Client: The target is an HTH arsR-type domain-containing protein from the Bacteroidota/Chlorobiota group: MTDRRHSHRREIASARATLADDGLVTDMAETFKVLSDPTRLKIVIALAQHELCTYDIAQVIGSSESVVSHQLRLLKALRLVRQRKEGKLVFTMLDDEHIDDLLRMARRHCEESEA

The starting design is an 85-residue minibinder: SDARFDEARRLLARQEKLDDDGRSDLLELLPDLLRIRDEGARRGGSLSPAERADVRAAEKLFDDGLDILERHNARRQRRRRAAAA

Structure prediction before any mutation:
């Protein structure tokens, strides 16, 4: 019996090529793990609507400014948000449109599964 | 718990100057979280419920950030070993 698994081997090779960048997979996993935290997820969902100062974020999610400030520093370190200073206020926004797209797709998926 | 925080202090004390990746932001954040934890431990029972919640949040955030930093350090060490081979 000749080995007829060459198309199976091509499919495996194709899948392996998709995973060749192990650093990328690790970075993606870290992003999902960070976003799975309820407090951080609430923060990034709120920021998808408008940029907000730290005090306003704290009001929206019902946490102290201290907690929010430190959460934002972690999110900034992972490039999920970026910040600008205006006087003594720090405004936070999503880092780019890709984070917003990710959140929108996740929301759509969850909403459609209820239909 | 206390042992993990003591080990983290020694690790952070030995950290070198960093580049502009997210690693440098973590290295600035983690000591601040340690200060919050240390203050909470020092005050103990005199913390209000809201202050206690802040300390617990800081401890959780520290664990998350340290895990990310340790993962990044392990990646860098593997790359250095591969490049040297």
């Amino acid at each position: 019996m000749t080995d007829r698994r060459h198309s199976h081997r091509r499919e495996i090779a194709s899948a392996r090529a998709t995973l060749a960048d192990d650093g990328l997979v690790t970075d993606m996993a870290e992003t999902f793990k960070v976003l799975s935290d309820p407090t951080r997820l609430k923060i990034v969902i709120a920021l998808a609507q408008h940029e907000l100062c730290t005090y306003d974020i704290a009001q929206v999610i019902g946490s102290s400014e201290s907690v929010v400030s430190h959460q934002l520093r972690l999110l900034k370190a992972l490039r999920l948000v970026r910040q600008r200073k205006e006087g003594k206020l720090v405004f936070t926004m999503l880092d780019d449109e890709h984070i917003d797209d990710l959140l929108r797709m996740a929301r759509r998926h969850c909403e459609e599964s209820e239909a | 718990s206390d042992a993990r925080f003591d080990e983290a202090r020694r690790l952070l004390a030995r950290q070198e100057k960093l580049d502009d990746d997210g690693r440098s932001d973590l290295l600035e954040l983690l000591p601040d979280l340690l200060r919050i934890r240390d203050e909470g431990a020092r005050r103990g029972g005199s913390l209000s419920p809201a202050e206690r919640a802040d300390v617990r949040a800081a401890e959780k955030l520290f664990d998350d950030g340290l895990d990310i930093l340790e993962r990044h350090n392990a990646r860098r060490q593997r790359r250095r070993r591969a490049a040297a081979a």

How does it sit?

Consultant: All structures and binding outcomes here are computed, not measured. On binder helix 2, Asp25 and Leu26 rest against target Ala77, Leu29 lies across target His70, Arg73 and Leu74, and Asp32 pairs with that arginine. On helix 3, Asp54 hydrogen-bonds to target Ser64, while Ala57, Leu61 and Ile68 meet target Val67, Leu74 and Leu78. Binder Lys60, Asp64, Arg71 and Arg75 form salt bridges with target Asp37, Arg40, Glu30 and Asp27, respectively.

Client: Is D21N/L29F/R75K likely to reinforce the interaction?

Consultant: No, it is predicted to undermine it, and no reliable pose emerges. Phenylalanine may be too bulky for Leu29's place against target His70, Arg73 and Leu74, or lysine may reach target Asp27 less well, but the effects cannot be separated.

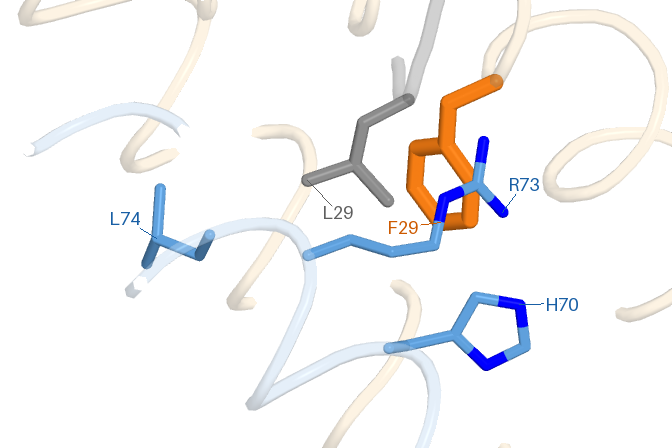
L29F overlaid on the earlier pose, with the old side chain gray, the new one orange, and target His70, Arg73 and Leu74 blue. These views use one predicted model apiece and draw its polar contacts as dashes; only those that persist from model to model count as bonds in the text.

Client: How should the D21E/K60Q/D64S variant rank against the starting design?

Consultant: Below it in predicted binding, with its placement uncertain. Neutral glutamine and serine cannot keep the salt bridges to target Asp37 and Arg40, a plausible cause.

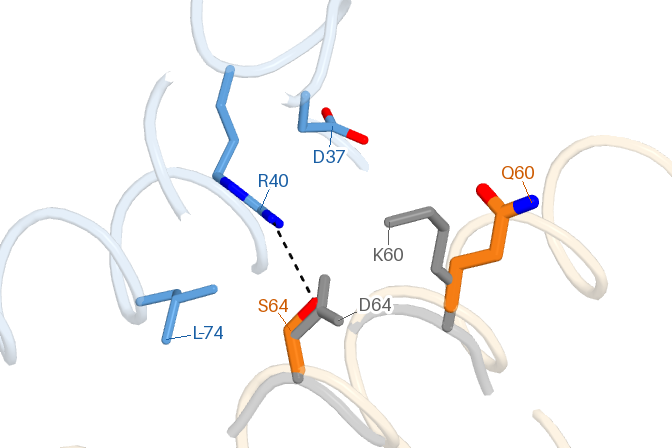
D64S and K60Q with target Asp37, Arg40 and Leu74.

Client: Is the D54E/G65I variant worse at binding?

Consultant: Yes, it is predicted to be worse, and cannot be placed confidently. Binder Asp54 originally meets target Ser64 and Val67, while Gly65 grazes target Leu74. A branched isoleucine might crowd that spot, though it is not tested alone.

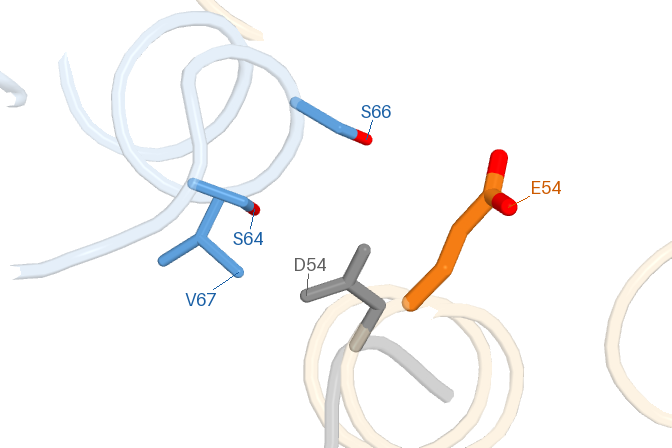
D54E overlaid on the earlier pose, with target Ser64, Ser66 and Val67.

Client: Does the K60R/R71A variant bind more tightly or more loosely?

Consultant: Neither; it is expected to bind about as well. Binder Arg60 keeps the bridge to target Asp37 and adds a hydrogen bond to target Thr39, while Ala71 gives up the bridge to target Glu30. Neither replacement is kept.

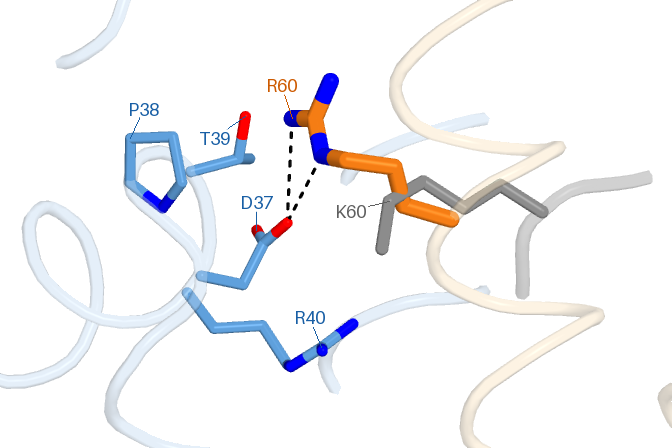
K60R with target Asp37, Pro38, Thr39 and Arg40.

Client: What does L34R do to the strength of the complex?

Consultant: It weakens the predicted complex and leaves the pose unresolved. Binder Leu34 has no stable contact with the target, so contacts do not explain this.

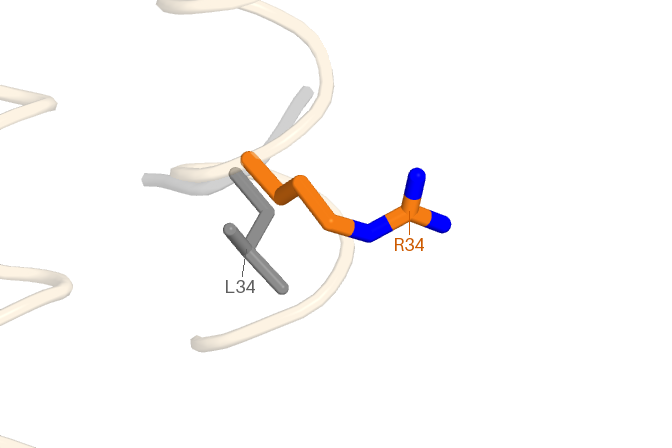
L34R overlaid on the earlier pose, with no target residue nearby.

Client: Is D25S likely to reinforce the interaction?

Consultant: No, the prediction leaves it as is. Serine rests on target Ala77 as aspartate does, so the charge seems dispensable here. The starting design stays.

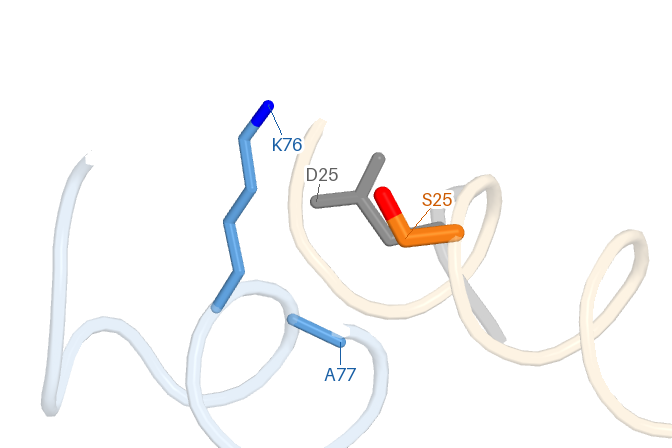
D25S with target Lys76 and Ala77.

Client: Where does R71A alone rank?

Consultant: Above the starting design in predicted binding, becoming the best design so far. The bridge from binder Arg71 to target Glu30 goes, but so does a positive charge beside target Lys33. Binder Asp64 now pairs with that lysine, and binder Arg23 with target Asp27 and Glu30. Relieved repulsion may explain the gain, which K60R apparently offsets in the earlier pair.

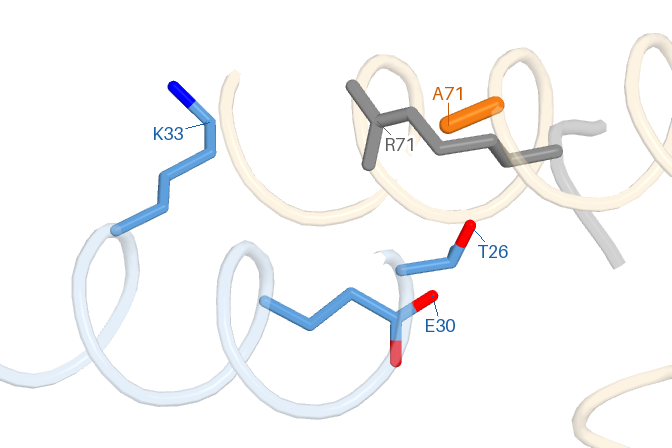
R71A with target Thr26, Glu30 and Lys33.

Client: Is the D21E variant worse than that design?

Consultant: No, it is computed to be equivalent, and is not kept. Neither acid holds a contact with the target.

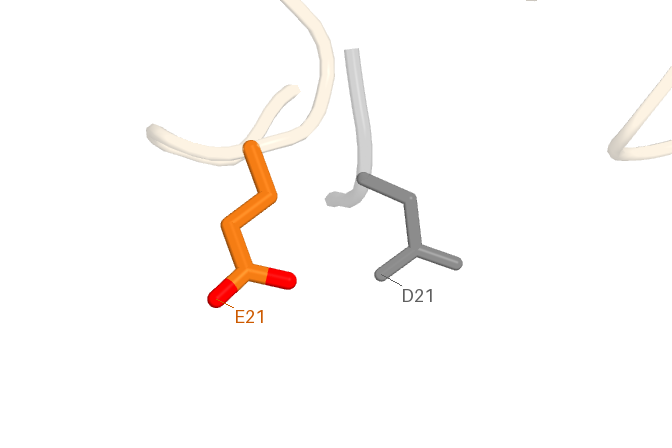
D21E, with the earlier binder overlaid on the new pose and no target residue nearby.

Client: Does the P31D/D54E/N73E variant bind more tightly or more loosely?

Consultant: More tightly, by prediction, and all three carry forward. Binder Glu54 keeps the contacts with target Ser64 and Val67, while Asp31 and Glu73 stay off the interface. Binder Ile68 gains target Leu74, but Arg23 loses its bridges. Removing a proline may steady helix 2, though no single replacement can be credited.

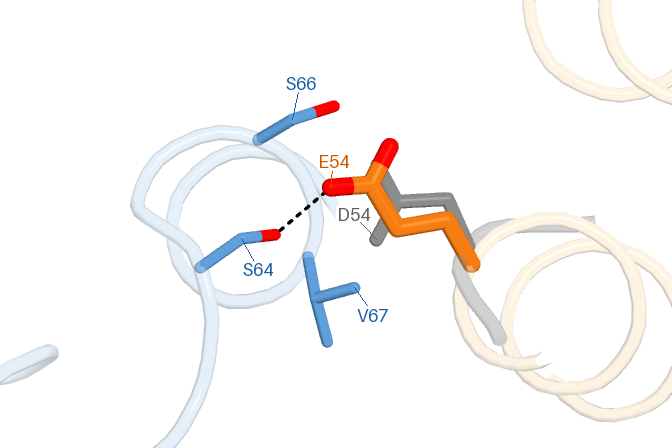
D54E with target Ser64, Ser66 and Val67.

Client: What does L26E/E54Q/R78A do to the complex?

Consultant: It greatly weakens predicted binding, leaving no dependable pose. Binder Glu26 brings charge near the hydrophobic target Leu74, Ala78 cannot bridge to target Asp22, and Gln54 removes the charge from the partner of target Ser64. Any could contribute.

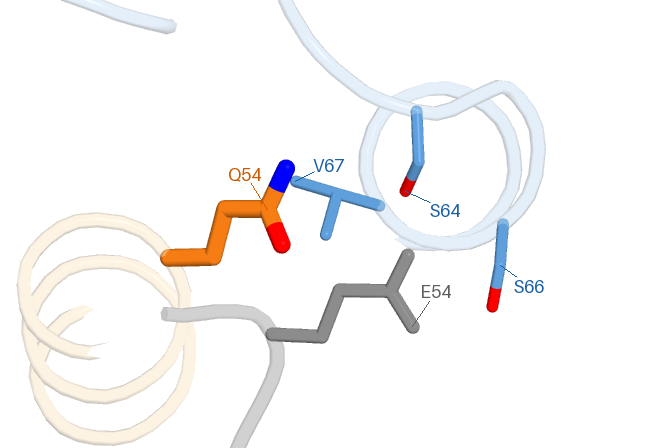
E54Q with target Ser64, Ser66 and Val67.

Client: Is E7R/R75A likely to reinforce the interaction?

Consultant: Yes, reinforcement is predicted, and both are kept. Binder Ala75 still touches target Thr26 but loses the bridge to target Asp27, which binder Lys17 takes over, perhaps compensating. Position 7, on binder helix 1, makes no lasting contact either way.

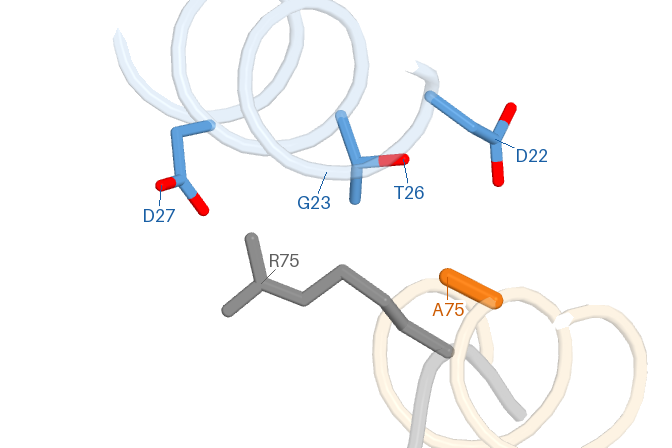
R75A with target Asp22, Gly23, Thr26 and Asp27.

Client: How should E28Q/D32H/A75Y rank against the best design so far?

Consultant: Far below it in predicted binding. Binder His32 trades a salt bridge with target Arg73 for a hydrogen bond to target His70, and Gln28 removes another acid near that arginine. Binder Tyr75 lies against target Asp22 and Gly23, and the Lys17 bridge disappears. Lost charge pairing and added bulk are both plausible causes.

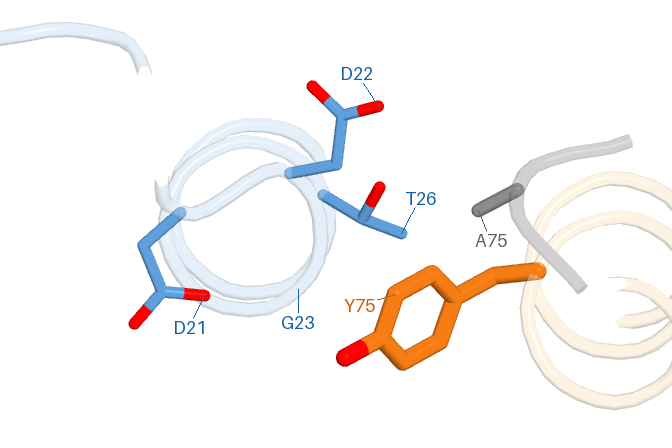
A75Y with target Asp21, Asp22, Gly23 and Thr26.

Client: Is the L29M/I36L/A57M variant worse at binding?

Consultant: Yes, it is predicted to be far worse. Binder Met29 still meets target His70 and Arg73, Leu36 skims that histidine, and Met57 still meets target Val67. These unchanged partners do not explain the drop; the longer methionines may simply fit less well.

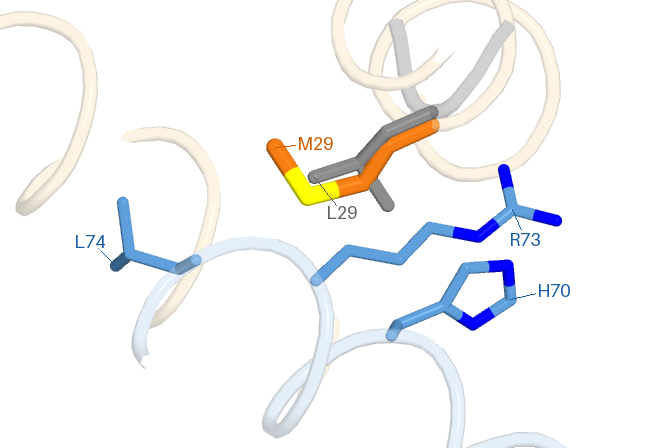
L29M with target His70, Arg73 and Leu74.

Client: Does the Q15S/S24E/L34R variant bind more tightly or more loosely?

Consultant: More tightly, as modelled, making it the best design so far. None of these loop and helix 2 positions steadily touches the target, yet binder Asp19, Asp25 and Leu26 gain contacts with target Arg79, Lys76 and Leu74, respectively. The effect looks indirect. Since L34R alone sets the starting design back, its effect may depend on context or be outweighed here.

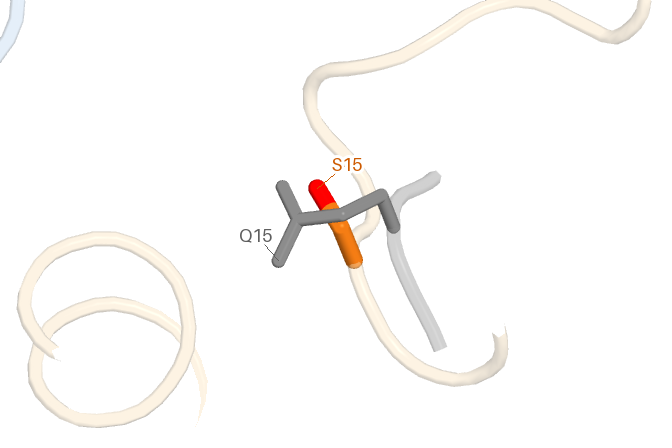
Q15S, with no target residue nearby.

Client: What does D21E do to the strength of this complex?

Consultant: Nothing notable is predicted, so it is left out. Binder Glu21 now pairs with target Lys76, and Asp64 with target Lys33, but binder Glu28 loses its bridge to target Arg73. The changes may cancel.

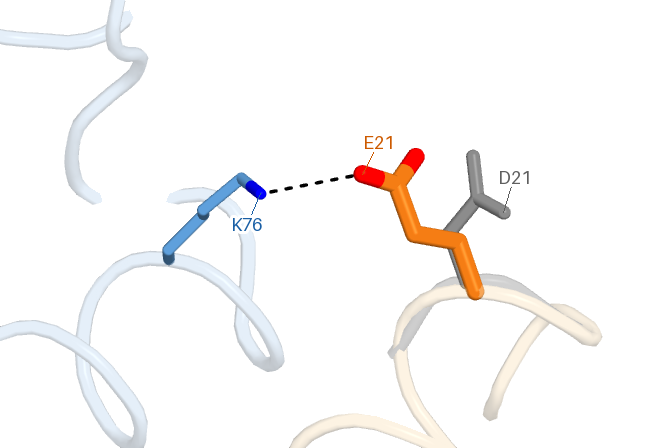
D21E with target Lys76.

Client: Is E54D/R56A/D67A likely to reinforce the interaction?

Consultant: No, predicted binding stays about level, and the variant is not adopted. Binder Asp54 holds target Ser64 and Val67 as glutamate does, and position 56 stays off the interface. Ala67 loses the bridge to target Lys33, suggesting that pair is dispensable.

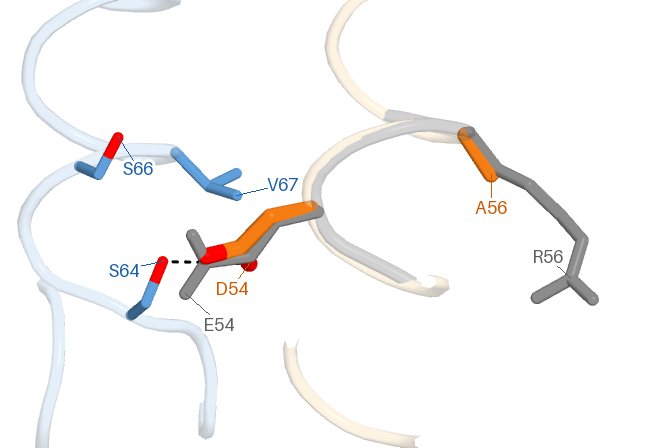
E54D and R56A with target Ser64, Ser66 and Val67.

Client: Which design is best overall?

Consultant: The one carrying E7R/Q15S/S24E/P31D/L34R/D54E/R71A/N73E/R75A, predicted to bind far better than the start, with a confidently modelled interface: SDARFDRARRLLARSEKLDDDGREDLLELLDDLRRIRDEGARRGGSLSPAERAEVRAAEKLFDDGLDILEAHEAARQRRRRAAAA

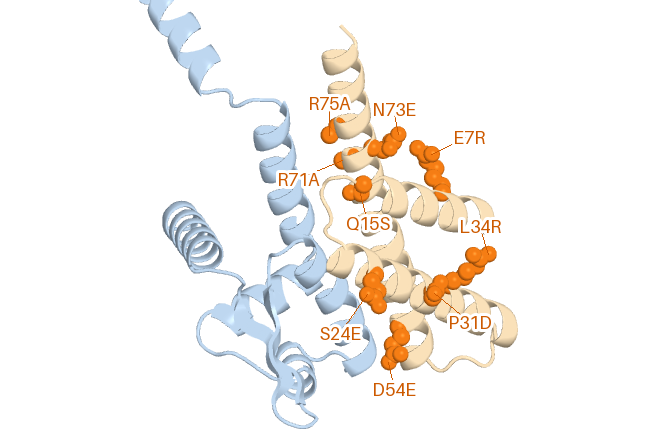
The final complex, with the target pale blue, the binder pale orange and side chains that differ from the start as orange spheres.

Client: What does this target want from a binder?

Consultant: The predictions favor a nonpolar center, with binder Leu26, Leu29, Ala57, Leu61 and Ile68 covering the target helix from Val67 to Leu78. Around it they favor complementary charges: binder acids at 19, 25, 28 or 32, and 64 for target Arg79, Lys76, Arg73 and Arg40, and binder Lys17, Lys60 and Arg78 for target Asp27 and Glu30, Asp37, and Asp22. Either acid at binder position 54 serves target Ser64, and alanine suits binder positions 71 and 75.

They disfavor arginine at binder position 71, beside target Lys33. More tentatively, because these replacements come in groups, they argue against larger side chains at binder positions 29, 57 and 65, tyrosine at 75, charge at 26, and neutralizing 32, 60, 64 or 78. Positions outside the interface also deserve attention, since changing them can improve predicted binding.